The target is an HTH IS408-type domain-containing protein from Actinomycetes.

Target sequence: MVRKIQAKLVLRLRAQGLSGRAIARSQGMSRRSVSDVLDAARAVGVGWDDVAGKTDGEVYALLFPGRGERESVYEQPDWARVHRELARVGVTLRILHGEYADGCRRTGKPHMGYDRFCKLYAAYVQKLA

Starting binder sequence: MRSKEELKREIERYKREILREIIKYAKRNGLSKSELRYLIEDFEDYYRHFMEEFEKDPKKTFEDVEWNYYAFKNYFNKQ

Co-folded model of the target and the binder:
Amino acid sequence: MVRKIQAKLVLRLRAQGLSGRAIARSQGMSRRSVSDVLDAARAVGVGWDDVAGKTDGEVYALLFPGRGERESVYEQPDWARVHRELARVGVTLRILHGEYADGCRRTGKPHMGYDRFCKLYAAYVQKLA
Amino acid sequence: MRSKEELKREIERYKREILREIIKYAKRNGLSKSELRYLIEDFEDYYRHFMEEFEKDPKKTFEDVEWNYYAFKNYFNKQ
């Protein structure tokens, strides 16, 4: 599987003259993963100059449309709401996870566990700073 | 009353059954090998976090995993 941070890097190294084999070896990627990136770039018609100013996520979405829409089989919490509600007296992440899980149960969707919920919330908060 | 080891074995059984459902879904919808791998890795990552929670609260975690099992079956059958 090509990770989001690898797609732009592969195109950069290819532009520097490295073969697909050399890229795979240097980055600890499979030859197939490198080929998937290079083939996708050829199919879309882009090279390094076209993507140098884009983020890793933007490059990945350009090369692999639709894969970003399948990032999880689990319903994602409304992190903005979680963040706002935590400022209220007596509101805890345990309570908010319970509400999230109950919402998932009402709609017949799988829900993540509390430990994952807390870790993803912490990641959300770090992106705000 | 089930022991912690019994609950863990049942959670592992549910995990295996969900993985079978994911593979069936992938076949029905013509997912590529890389798409299937991503779906499995995503599922296993979230499942690993359930197992971390299991050490703190085995009964609650089992109930969550069991409910999720039926939710997964219904979800994948609707797709």

Every structure and outcome here is a computational prediction, not a laboratory measurement.

Does predicted binding go down after the binder edits W67F/N68H? Yes, it goes down, so the starting design remains the parent sequence, the best so far. Binder Trp67 rests against target Arg105, and Asn68 hydrogen-bonds to target His111. The variant cannot be placed confidently, so its new contacts are unknown.

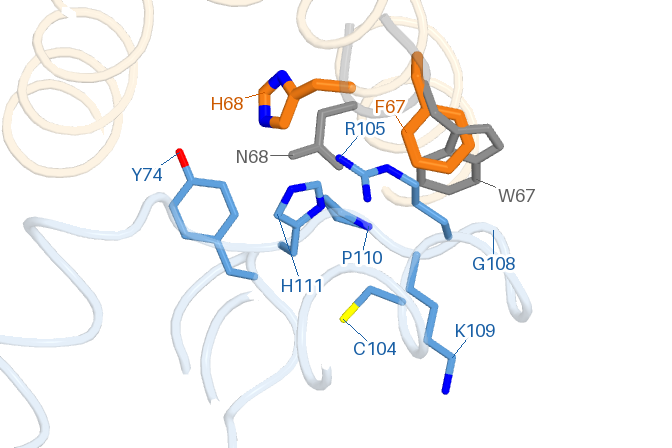
W67F/N68H near target Arg105, Pro110 and His111, with old side chains gray, new ones orange and target residues blue. The close-ups each come from a single predicted structure, whose polar contacts are dashed; the discussion ignores those that don't recur across predictions.

True or false: with F50M/E53K, the binder is predicted to bind less well than the parent sequence. True. Binder Phe50 covers target Met112 and Gly113, while Glu53 forms a salt bridge with target Arg94. Lysine could repel that arginine, though no reliable complex emerges to show it.

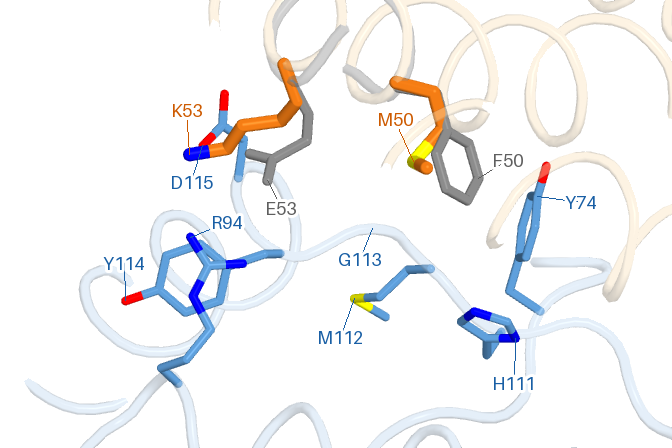
F50M/E53K overlaid on the parent pose, near target Arg94, Met112 and Gly113.

Can E53V/F76L be regarded as beneficial for binding? No, it is predicted to be detrimental. Valine cannot keep the salt bridge to target Arg94, and leucine offers target Val73 less surface than binder Phe76 does. Either could matter, but the variant's placement is uncertain.

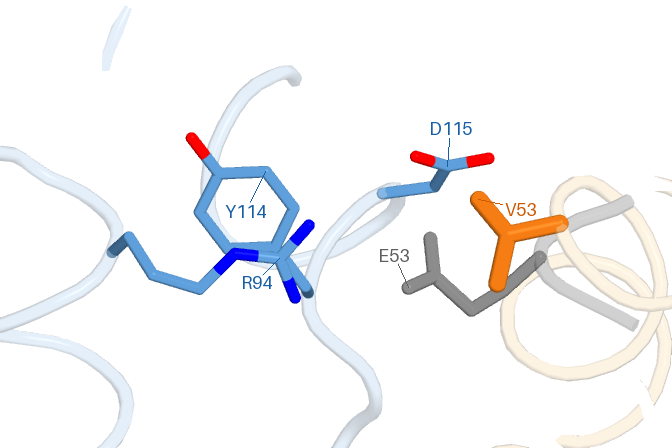
E53V overlaid on the parent pose, near target Arg94, Tyr114 and Asp115.

True or false: K33V/S34T strengthens predicted binding. False; it gets weaker. Binder Lys33 only grazes target Arg32, and Ser34 hydrogen-bonds to target Arg67. Two beta-branched residues may suit the binder's second helix poorly, but there is no dependable pose to explain the result.

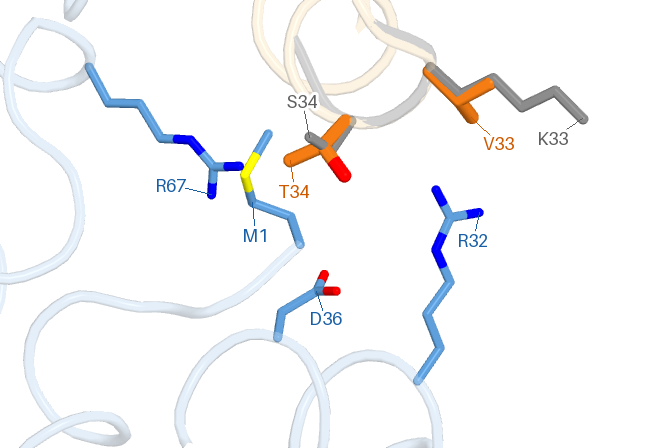
K33V/S34T overlaid on the parent pose, near target Arg32 and Arg67.

Tighter or looser binding after Y46N/H49S? Much tighter, by prediction, and both edits enter the parent sequence. Binder Tyr46 and His49 reach toward target Gln76, Arg116, Lys119 and Leu120, whereas their smaller replacements find the target's backbone. Asn46 hydrogen-bonds to it at His111 and Gly113, and Ser49 at Gly113, Asp115 and Arg116. Binder Asp42 also gains a salt bridge to target Arg116. Short polar side chains probably let the second helix settle closer, though neither edit can be credited alone.

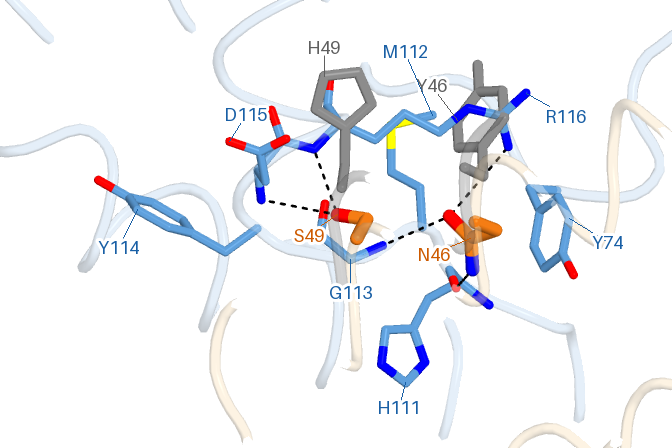
Y46N/H49S beside target Tyr74 and the stretch from His111 to Arg116.

Does binding get worse or better with D45K/N46M? Much worse, the prediction says. Binder Asp45 pairs with target Arg116, which lysine cannot do, and methionine cannot supply the side-chain hydrogen bonds of binder Asn46. Without a trustworthy pose, this round cannot separate the two.

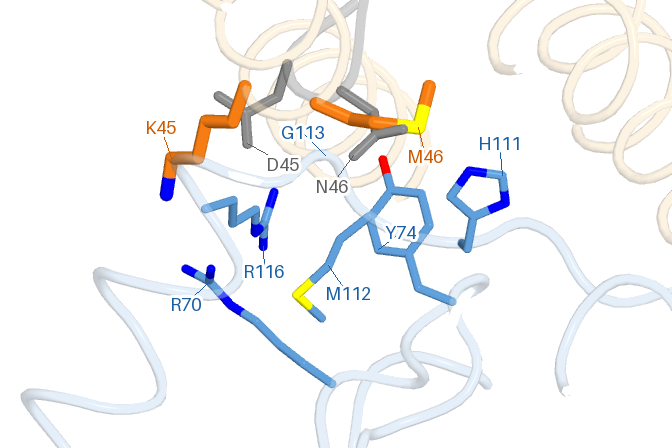
D45K/N46M near target His111, Gly113 and Arg116.

Does predicted binding drop after N46Y/F72M? Yes, it drops. The restored tyrosine touches only target Tyr74, giving up the hydrogen bonds of binder Asn46, while Met72 keeps target Tyr74 and Pro110 but loses Val73. Bulk at binder position 46 plausibly prevents a close approach.

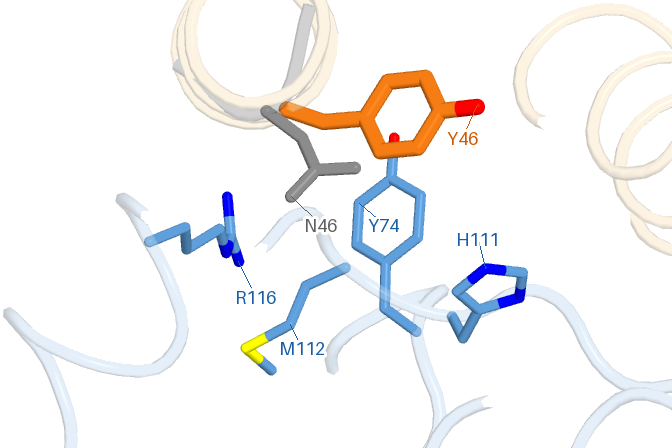
N46Y near target Tyr74, Met112 and Arg116, with the parent overlaid on the new pose.

True or false: with D42Q/F72I, predicted binding falls below that of the parent sequence. False; it is about the same, and the edits are not kept. Binder Asp42 bonds to target Ser72, Arg116 and the Val73 backbone, whereas Gln42 merely brushes the target. Binder Ile72 keeps the partners of Phe72. A new hydrogen bond from binder Tyr75 to target Glu71 may offset some of the loss.

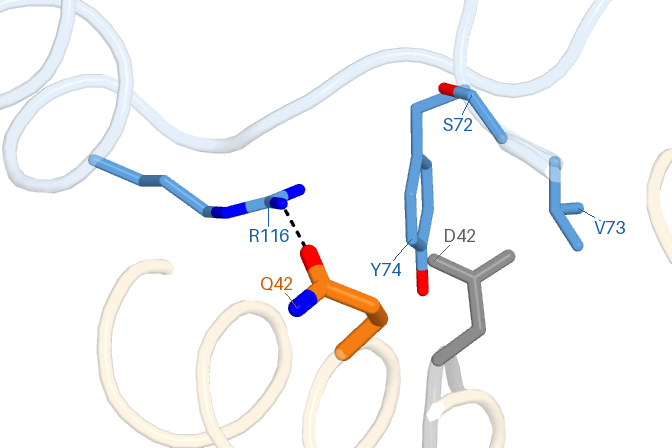
D42Q beside target Ser72, Val73, Tyr74 and Arg116.

Is D42R/N74H beneficial for engaging the target? No, it is predicted to be highly detrimental. Binder Asn74 hardly reaches target Gly108, but Asp42 pairs with target Arg116. Repulsion between two arginines is a reasonable guess, although the variant has no reliable placement.

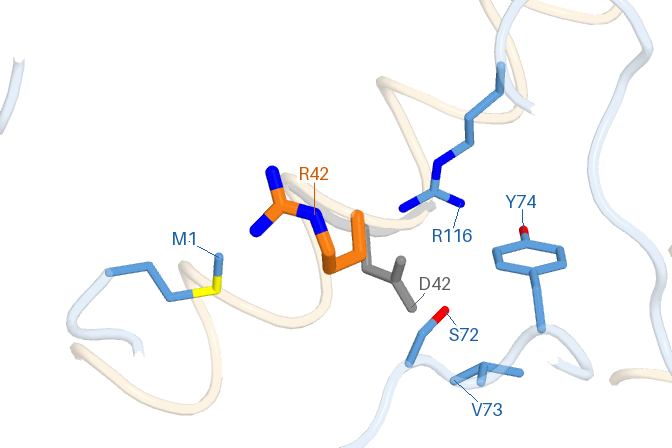
D42R overlaid on the parent pose, near target Ser72, Tyr74 and Arg116.

True or false: F43N/E53N strengthens modelled binding. False; it gets far weaker. Binder Asn43 gains a hydrogen bond to target Tyr74, which Phe43 only skims, but Asn53 loses the salt bridge to target Arg94. That loss may contribute, as may removing a phenylalanine that could support the binder's fold.

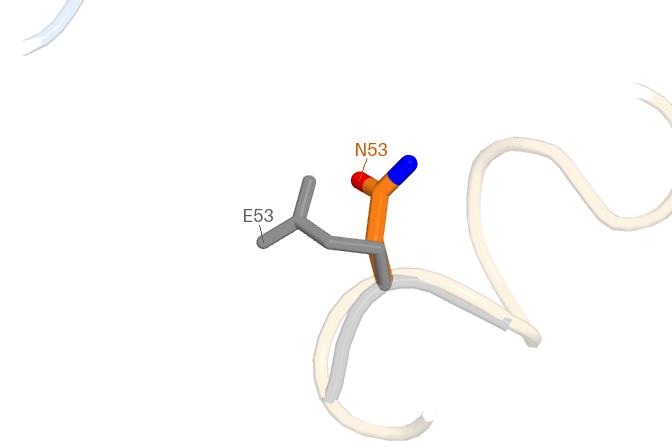
E53N with the parent overlaid on the new pose and no target residue near enough to draw.

Tighter or looser after N46D/F72L? Neither, really, in the prediction, so the parent sequence stays. Binder Asp46 keeps the asparagine's packing and its bond to the target's Gly113 backbone, loses the bond to His111, and forms a salt bridge with Arg116. Binder Leu72 lets go of target Val73, which binder Phe76 picks up. These trades may roughly cancel.

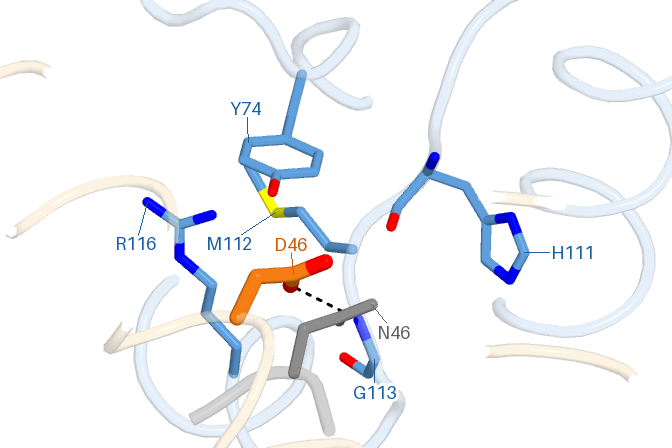
N46D among target Tyr74, His111, Gly113 and Arg116.

Is binding worse or better with D42Q/N68S? Far worse, as computed. Binder Gln42 keeps just a hydrogen bond to target Arg116, and Ser68 loses the asparagine's hold on target Pro110 and His111. Since D42Q is tolerated alongside F72I, suspicion falls on N68S or on weakening both sites together.

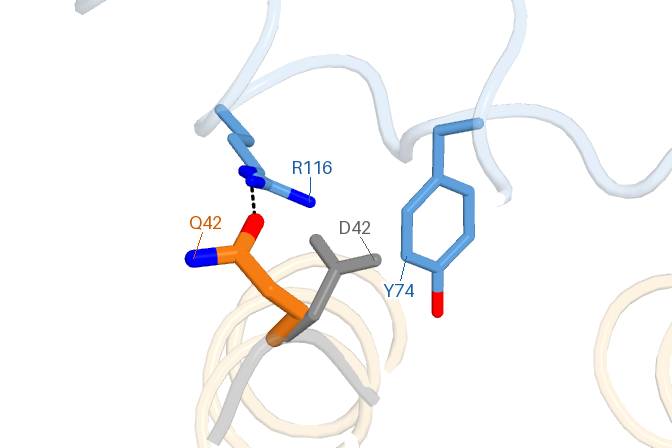
D42Q near target Tyr74 and Arg116, with the parent overlaid on the new pose.

Does predicted binding go down after S34E/N46D? Yes, sharply. Binder position 34 trades a hydrogen bond with target Arg70 for a salt bridge with Arg67. Binder Asp46 again misses the target's His111 backbone, this time without pairing with Arg116, and binder Asp42 loses its bond to target Val73. An unpaired charge at position 46 may be costly, though the edits are not separated.

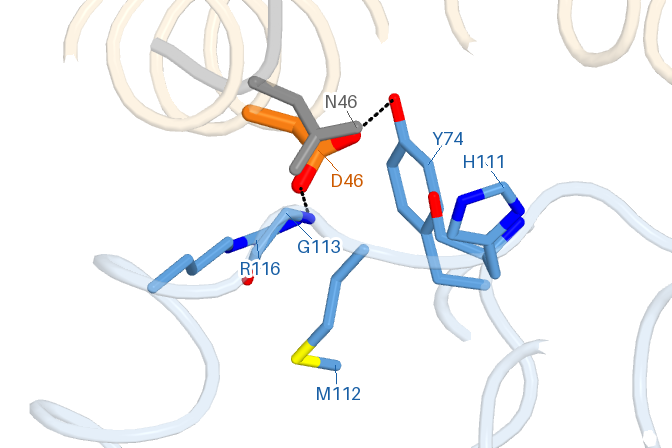
N46D beside target His111, Met112, Gly113 and Arg116.

True or false: with F43W/D45E, the binder is expected to bind less well than the parent sequence. False; it does about as well, and nothing is carried forward. Binder Glu45 preserves the salt bridge to target Arg116, and Trp43, like phenylalanine, scarcely meets target Tyr74.

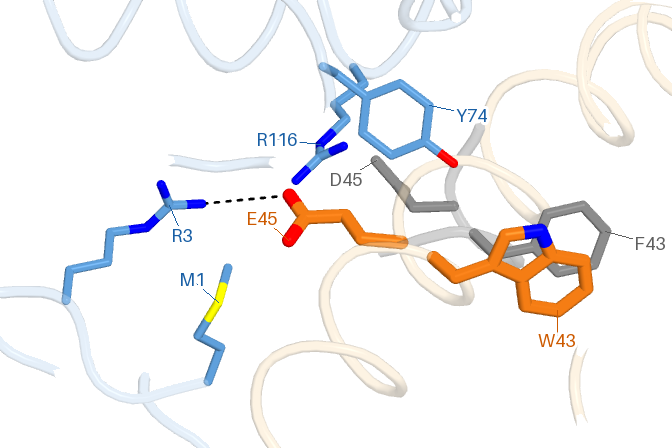
F43W/D45E near target Tyr74 and Arg116.

Can D45K/F72I be regarded as beneficial? Yes, predicted binding improves, and both edits join the parent sequence. Binder Lys45 gives up the salt bridge to target Arg116, and Ile72 keeps target Tyr74 and Pro110 while binder Phe76 takes over target Val73. These contacts do not explain the gain. They do suggest that this salt bridge is dispensable, making N46M the likelier problem in D45K/N46M.

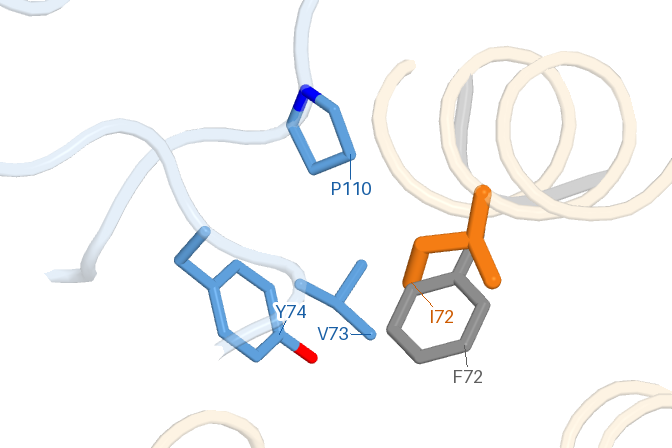
F72I near target Val73, Tyr74 and Pro110, with the earlier binder overlaid on the new pose.

True or false: S34A/D42N strengthens predicted binding. False; it weakens greatly. Binder position 34 has no lasting contact before or after. Asn42 still touches target Tyr74 and hydrogen-bonds to Arg116, but lacks the aspartate's salt bridge and its bonds to target Ser72 and Val73. That loss probably matters here, although D42Q/F72I withstands a similar one.

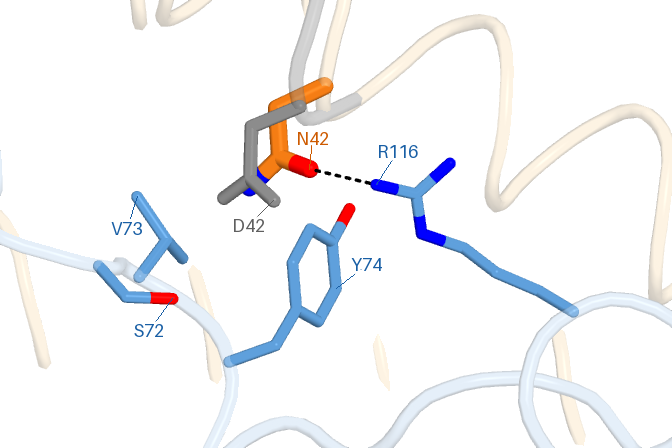
D42N beside target Ser72, Val73, Tyr74 and Arg116.

Tighter or looser binding after S49M/E53A? Much looser, by prediction. Binder Met49 lies against target Asp115, Arg116 and Lys119 but loses the serine's bond to the Gly113 backbone, while binder Ala53 cannot pair with target Arg94. Binder Asn46 also loses target His111, so the longer side chain may be nudging the helix away.

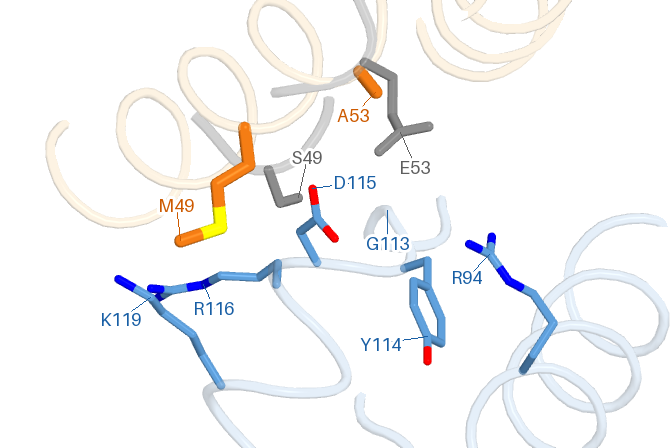
S49M/E53A near target Arg94, Gly113, Asp115 and Lys119.

Does binding get worse or better with R28L/D42R? Much worse, in the prediction. Binder Arg28 has no persistent target contact, whereas Asp42 is closely engaged. As in the other D42R round, no convincing complex forms, consistent with repulsion from target Arg116.

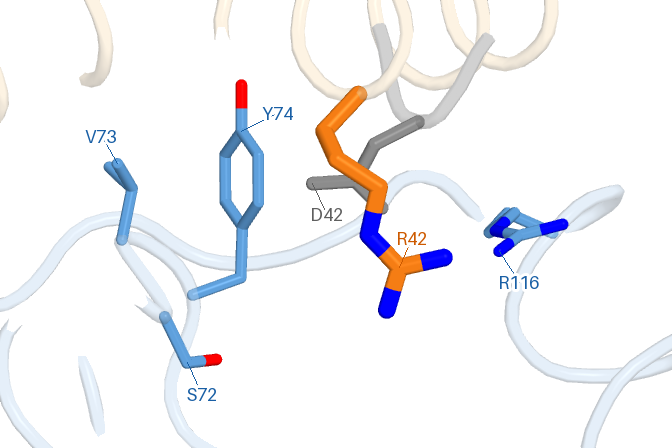
D42R near target Ser72, Val73, Tyr74 and Arg116.

Does predicted binding fall after G30Q/S49D? Yes, steeply. Binder Asp49 bonds to the target backbone from Tyr114 to Arg116 instead of at Gly113, but brings a negative charge close to target Asp115. Binder position 30 stays off the interface, though its loop may need glycine's flexibility. Either could account for the fall.

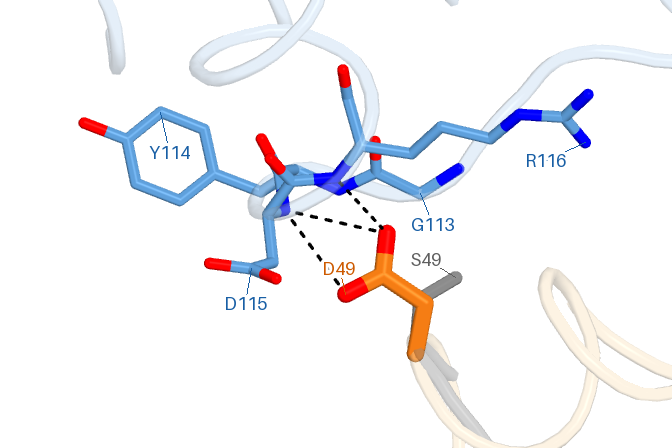
S49D near target Gly113, Tyr114, Asp115 and Arg116, with the parent overlaid on the new pose.

Which design comes out best? The one carrying D45K/Y46N/H49S/F72I, which has a confidently modelled interface and is predicted to bind far better than the start.

Final sequence: MRSKEELKREIERYKREILREIIKYAKRNGLSKSELRYLIEDFEKNYRSFMEEFEKDPKKTFEDVEWNYYAIKNYFNKQ

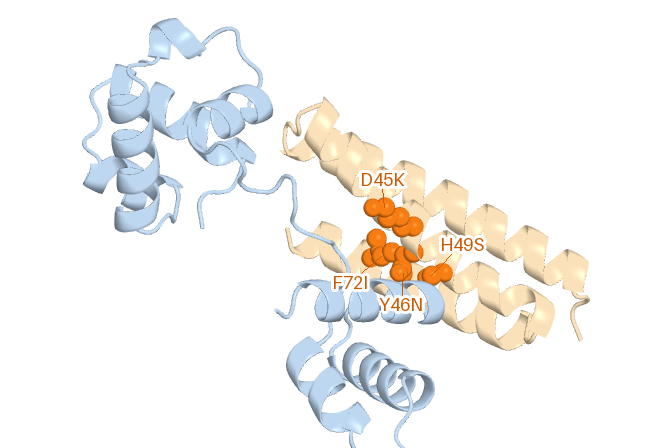
The whole final complex, with the target pale blue, the binder pale orange and side chains that differ from the start as orange spheres.

What does this target want from a binder? The predictions favor short polar side chains along the binder's second helix. Asp42 engages target Ser72, Val73 and Arg116, while Asn46 and Ser49 reach the target backbone around His111 and Gly113. Beside them, Phe50 covers target Met112 and Glu53 pairs with target Arg94.

On the third helix, the favored design keeps Asp64 and Trp67 against target Arg105, Asn68 bonded to target His111, and hydrophobic Ile72 and Phe76 over the target's Val73, Tyr74 and Pro110. Binder position 45 accepts either charge.

The predictions argue against arginine or asparagine at binder position 42, bulk at 46 or 49, an acid at 49, and replacing Glu53 or Asn68. Gln42 and Asp46 are tolerated only in some combinations. Because every round changes two residues, these preferences for single positions remain inferences.